Target, a STAS domain-containing protein from Streptomyces: MSLPSYPLAGRRVIKVYDVIDIGTMARVESELFPLIRDCSARGVVIDLHAPLLTSTGIDLLLAARDLAVRHGLAWSVVARRPAPHRVTAITGTTYALGLCADLKDALRIATPPTGRC

Starting binder, a 124-residue nanobody: DVQLVESGGGLVHPGGSLRLSCAASGRTEDIVAMGWFRQAPGKDREFVAAIILSNGKTYYADSVQGRFTISRDNDKNSVYLQMNSLKPEDTAVYYCAAKEGLSGLEEPEKYEYWGRGTQVTVSS

Co-folded model of the target and the binder:
Amino acid sequence: MSLPSYPLAGRRVIKVYDVIDIGTMARVESELFPLIRDCSARGVVIDLHAPLLTSTGIDLLLAARDLAVRHGLAWSVVARRPAPHRVTAITGTTYALGLCADLKDALRIATPPTGRC
Amino acid sequence: DVQLVESGGGLVHPGGSLRLSCAASGRTEDIVAMGWFRQAPGKDREFVAAIILSNGKTYYADSVQGRFTISRDNDKNSVYLQMNSLKPEDTAVYYCAAKEGLSGLEEPEKYEYWGRGTQVTVSS
Repeated sequence: MSLPSYPLAGRRVIKVYDVIDIGTMARVESELFPLIRDCSARGVVIDLHAPLLTSTGIDLLLAARDLAVRHGLAWSVVARRPAPHRVTAITGTTYALGLCADLKDALRIATPPTGRC
Repeated sequence: DVQLVESGGGLVHPGGSLRLSCAASGRTEDIVAMGWFRQAPGKDREFVAAIILSNGKTYYADSVQGRFTISRDNDKNSVYLQMNSLKPEDTAVYYCAAKEGLSGLEEPEKYEYWGRGTQVTVSS
């Protein structure tokens, strides 16, 4: 089924509950990438509820960010759980992903789409 | 739509080198990955190499690992295939391909856009 999403403050918020790994990547991308390509809002916020973020997940989210940027969309990721924040800090990908701790900070990301918290 | 234009093919002796180029134009904003495939007479089209445009990660068929290098321009929709230590078995038409997703990098049916191909012949 499609990823849950809703409009908020001029953004499309897309909720991801599943851990993105080798087994789920194809399904998540098939649901996520069209939402970005067809987005009519000013930007996309990934609301990441998954308890873990794998290297596969980071790769998918960076590809999604690149797609959003190429489509002129603002971009940020909200990670609800602690492990994604630790993994991105260790791998040095926090700023590249546009990672925020909560939705309020994510909604403050200015255009252009390469915003940071 | 997306157009892919290959160049750099030709005839070379065994042990030689060639560099293939592929330029993408048109509606390229949806392209996530690009790759090279090849087809020898009487055989199915086979995967050679792919690159993910967002992070530069590369993937190779076992038969070309260590001899071929795929690369890209950071600010352009162009990819390259450096082919070193060429063997008669590398003789084929080489195709540039582009796709809109990360899944199935080695699967030709997952690529939406294809070039016309360029001939590479490795012969004494």

The site is a helical surface where the target's hydrophobic M25, F33, L60, A63 and L67 lie among the charged or polar E29, R37, D59, D66, R70 and H71. The nanobody meets it with its three binding loops, CDR1, CDR2 and CDR3. Residues are numbered sequentially along each chain, not by an antibody scheme. All structures and outcomes here are computed, and none is measured at the bench.

Q: Binder V32, in CDR1, rests against target F33. What does V32L do?

A: Predicted binding is stronger, and this design becomes the current lead. Leucine keeps F33 and reaches target L67, so its extra carbon probably fills hydrophobic space. Elsewhere, binder E29 gains a backbone hydrogen bond to target R70, while binder L102 loses touch with target L60.

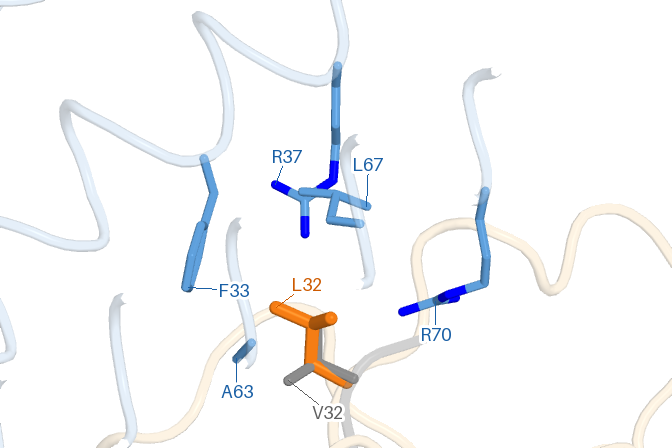
V32L near target F33, L67 and R70, with the old side chain gray, the new one orange and target residues blue. Dashes in these pictures mark polar contacts in a single prediction; some don't hold up in repeat predictions, and the text doesn't count them.

Q: Binder L32 now touches target F33 and L67. How does L32F compare?

A: Predicted binding is far weaker, and the nanobody cannot be placed reliably. The rigid ring may be too bulky for the space leucine fills.

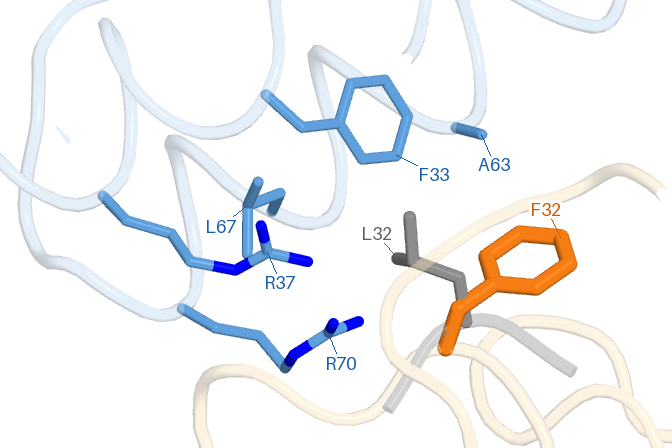
L32F beside target F33 and L67.

Q: In CDR2, binder S54 lies against target A63 and D66. What follows from S54L?

A: The mutation greatly weakens predicted binding and leaves no trustworthy model of the complex. Serine may sit too close to the helix for leucine to fit.

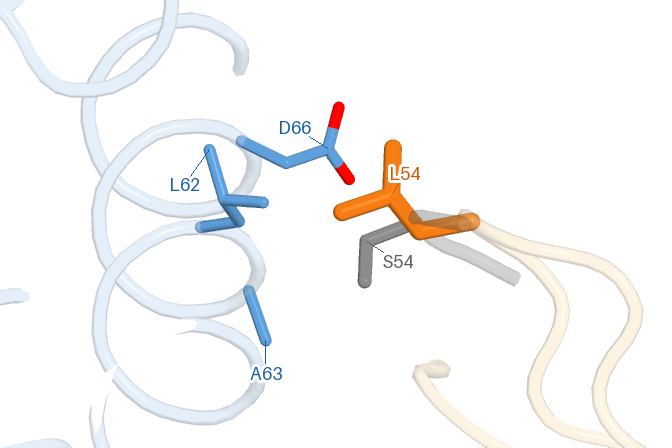
S54L with target L62, A63 and D66.

Q: Binder G101, in CDR3, only grazes target E29 and F33. What happens with G101P?

A: Predicted binding is much weaker, with no dependable structure to inspect. Proline restricts the backbone and removes its amide hydrogen, either of which could upset the loop.

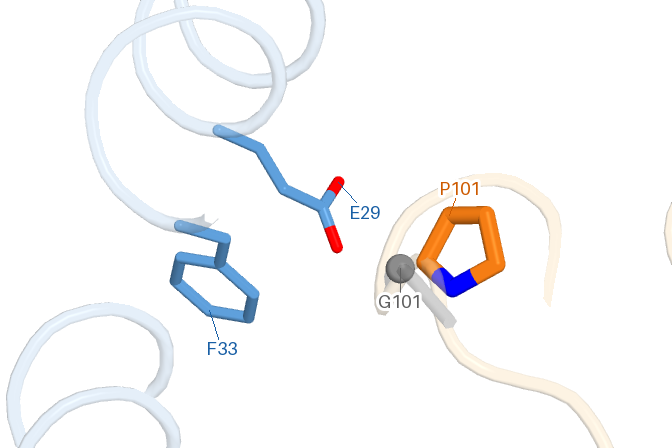
G101P next to target E29 and F33.

Q: Binder D30, in CDR1, lies against target R37, forming a salt bridge and a backbone hydrogen bond, and also hydrogen-bonds to target H71. How does D30T fare?

A: Predicted binding is weaker. Threonine keeps the packing and backbone bond to R37 but loses the salt bridge and the H71 bond. Those losses likely outweigh new packing between binder E100 and target R37.

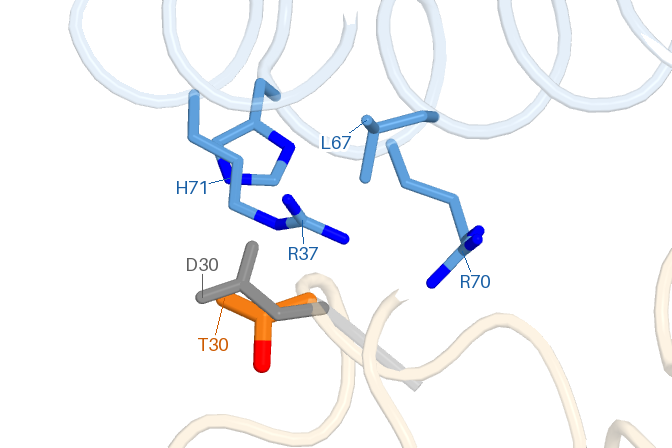
D30T with target R37 and H71.

Q: What if the same aspartate, partner of target R37 and H71, turns aromatic through D30Y?

A: This design has far weaker predicted binding, and its placement is uncertain. Tyrosine removes the negative charge, as threonine does, and its bulk may add crowding.

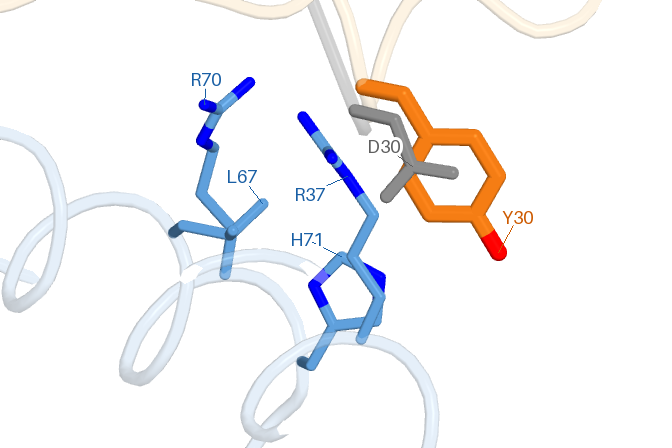
D30Y with target R37 and H71.

Q: In CDR3, binder L102 nestles against target M25, F33 and A63 and makes a backbone hydrogen bond to target E29. What does L102F bring?

A: Predicted binding weakens sharply, and no convincing complex emerges. Both side chains are hydrophobic, so the problem is probably size or shape.

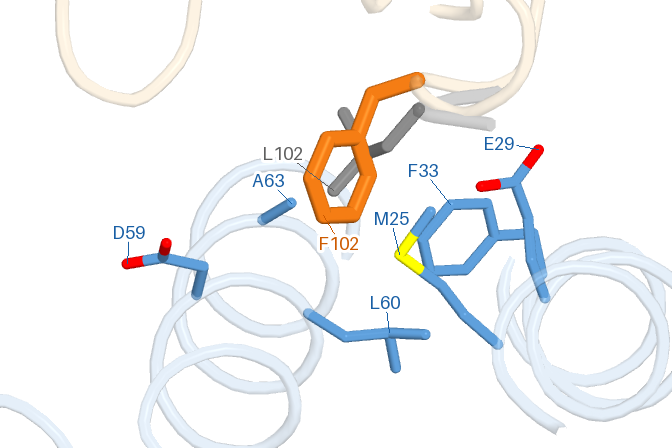
L102F among target M25, E29, F33 and A63.

Q: Binder K57, in CDR2, leans on target D59 and forms a salt bridge with it. What is the effect of K57Y?

A: Predicted binding is far weaker, and the arrangement is too uncertain to read contacts from. Tyrosine cannot replace lysine's positive charge, which plausibly matters opposite an aspartate.

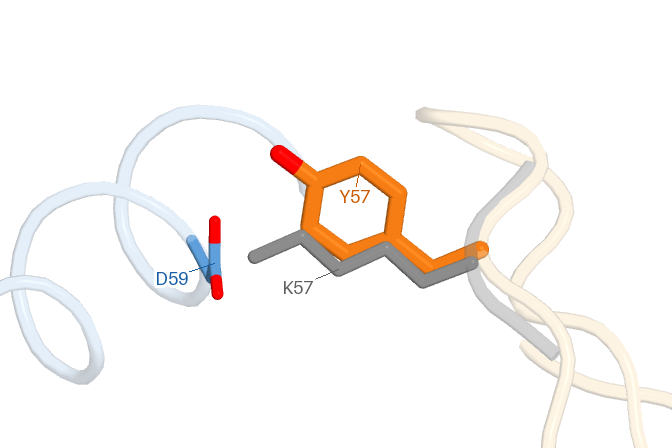
K57Y beside target D59.

Q: Back in CDR1, binder L32 contacts target F33 and L67. How does L32Q perform?

A: It gives weaker predicted binding. Glutamine keeps F33 but loses L67, and binder D30 loses its salt bridge and backbone bond to target R37, although binder L102 regains target L60. A polar amide seems ill suited to this hydrophobic patch and may unsettle the loop.

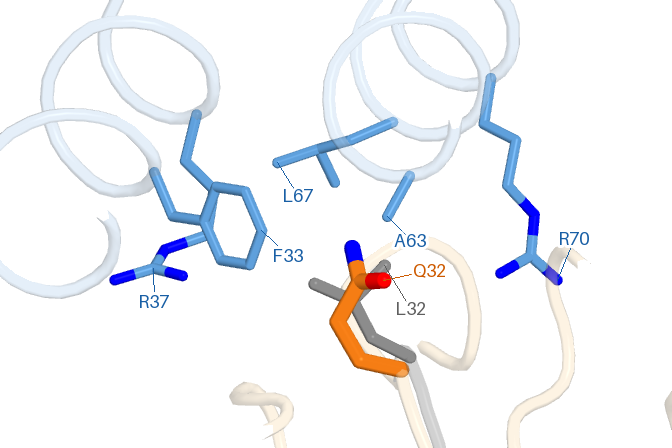
L32Q near target F33, R37 and L67.

Q: Binder S103, in CDR3, touches target A26 and hydrogen-bonds to target E29 through backbone and side chain. What does S103T change?

A: Predicted binding is about the same, so the current lead keeps serine. Threonine preserves these contacts and adds packing against target M25 and E29, to no clear benefit. The hydroxyl they share may be what counts.

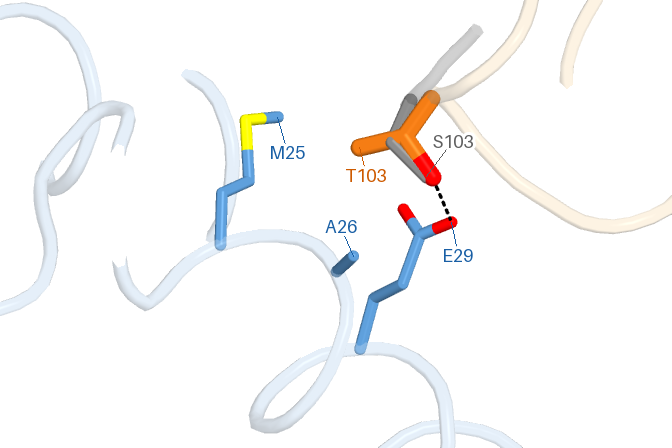
S103T with target M25, A26 and E29.

Q: Binder S54 still sits against target A63 and D66. What about S54A?

A: Predicted binding is essentially unchanged, and serine stays. Alanine touches the same residues. Together with S54L, this suggests that small size matters here more than the hydroxyl.

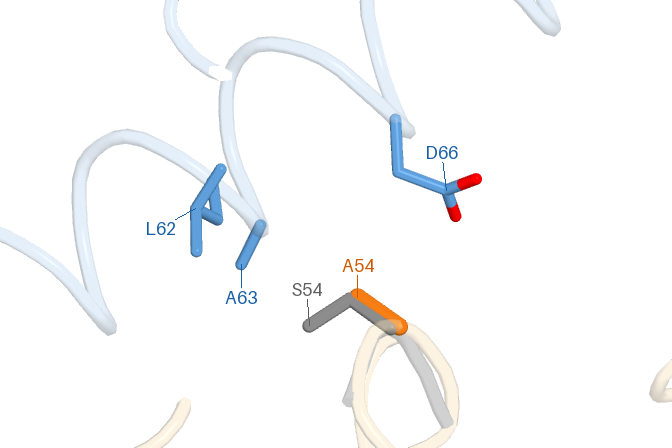
S54A with target L62, A63 and D66.

Q: Binder E100, in CDR3, makes a backbone hydrogen bond to target R37. Where does E100W take the design?

A: Predicted binding is far weaker. Tryptophan keeps the bond and even packs against R37, so the contacts do not explain the drop. Losing a negative charge near the arginine is one possible cause.

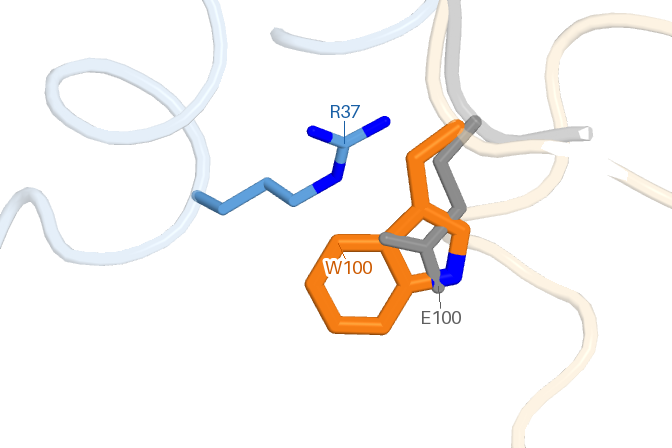
E100W beside target R37.

Q: Binder G101 makes only glancing contact with target E29 and F33. What comes of G101W?

A: Predicted binding is stronger, and G101W joins V32L in the current lead. Tryptophan spreads over target E29, S30, F33 and P34. It probably covers surface that glycine leaves bare, without constraining the backbone as proline does.

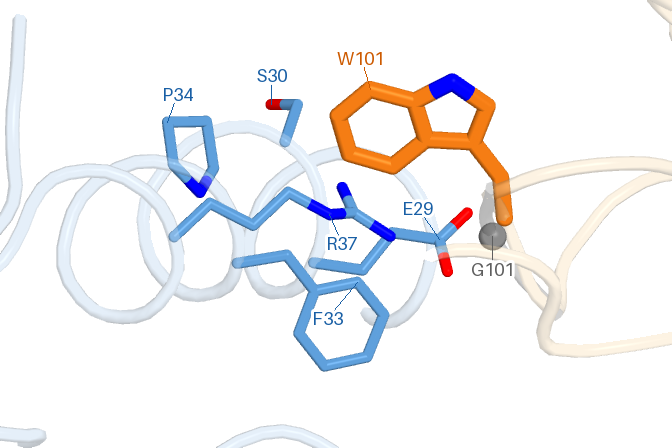
G101W with target E29, S30, F33 and P34.

Q: In this lead, binder L32 packs against target F33 alone. How does L32T compare?

A: Predicted binding weakens, so leucine remains. Threonine still touches F33, but binder L102 trades target F33 for L60. The shorter, more polar side chain may support this hydrophobic cluster less well.

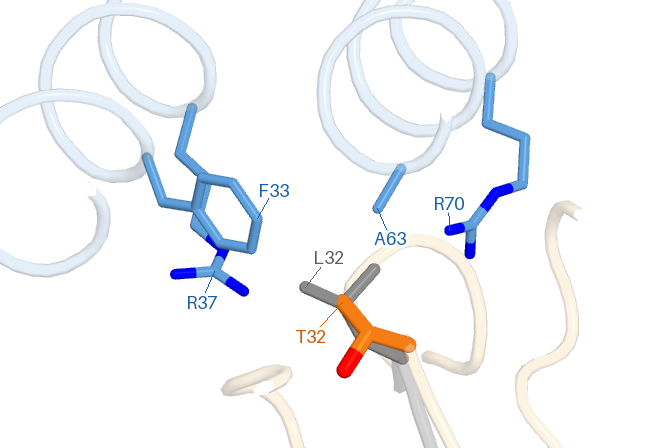
L32T near target F33 and A63.

Q: The binder's own E29, in CDR1, touches target H71 and makes a backbone hydrogen bond to target R70. What does E29I do?

A: The mutation strengthens predicted binding and is carried forward. Isoleucine keeps those contacts and adds packing against R70, perhaps because its hydrophobic side chain suits the carbon stem of that arginine.

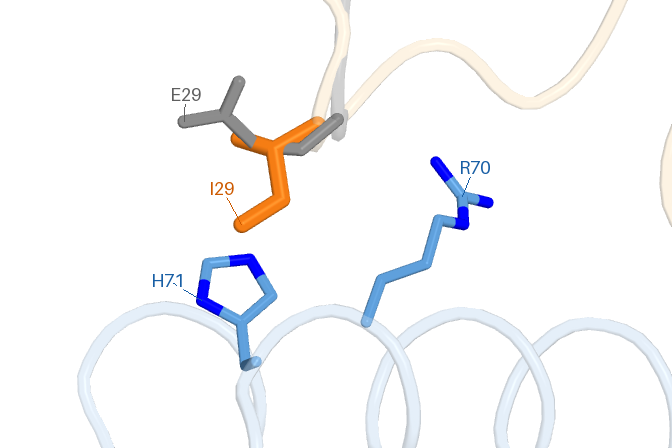
Binder E29I with target R70 and H71.

The best design overall is E29I/V32L/G101W: DVQLVESGGGLVHPGGSLRLSCAASGRTIDILAMGWFRQAPGKDREFVAAIILSNGKTYYADSVQGRFTISRDNDKNSVYLQMNSLKPEDTAVYYCAAKEWLSGLEEPEKYEYWGRGTQVTVSS

Its predicted binding is far stronger than that of the starting nanobody, and its interface is modelled with confidence. In this complex, binder L32 touches target F33 and L67, and binder L102 touches target M25, F33, L60 and A63. Binder N55 also hydrogen-bonds to target D59, and K76 in the binder's framework forms a salt bridge with target D66, though no mutation tests either.

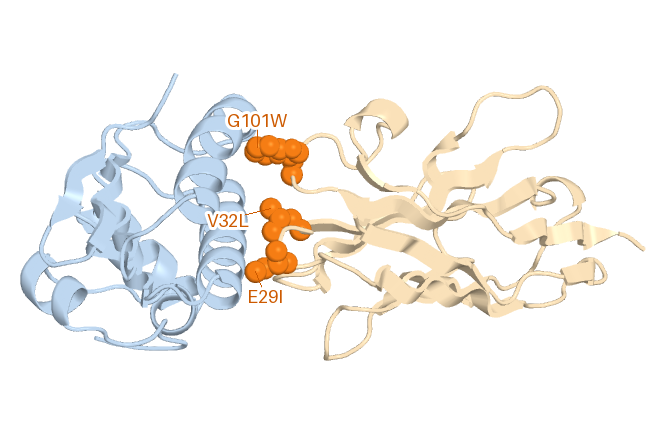
The whole final complex, with the target pale blue, the binder pale orange and the side chains changed by E29I/V32L/G101W as orange spheres.

For this target, the predictions favor well-fitted hydrophobic side chains around its F33: leucine at binder positions 32 and 102, and tryptophan at 101. They also favor isoleucine over glutamate at binder 29, against target R70 and H71. Around this packing, they favor keeping complementary charges, with binder D30 and E100 near target R37 and binder K57 opposite target D59. Binder 54 suits a small residue, serine or alanine, while 103 accepts serine or threonine, each offering a hydroxyl to target E29.

The binder mutations to avoid, by these predictions, are phenylalanine at 32 or 102, polar glutamine or threonine at 32, leucine at 54, proline at 101, and the uncharged replacements tried at 30, 57 and 100. Added bulk appears to help only where there is room for it and no useful charge is given up.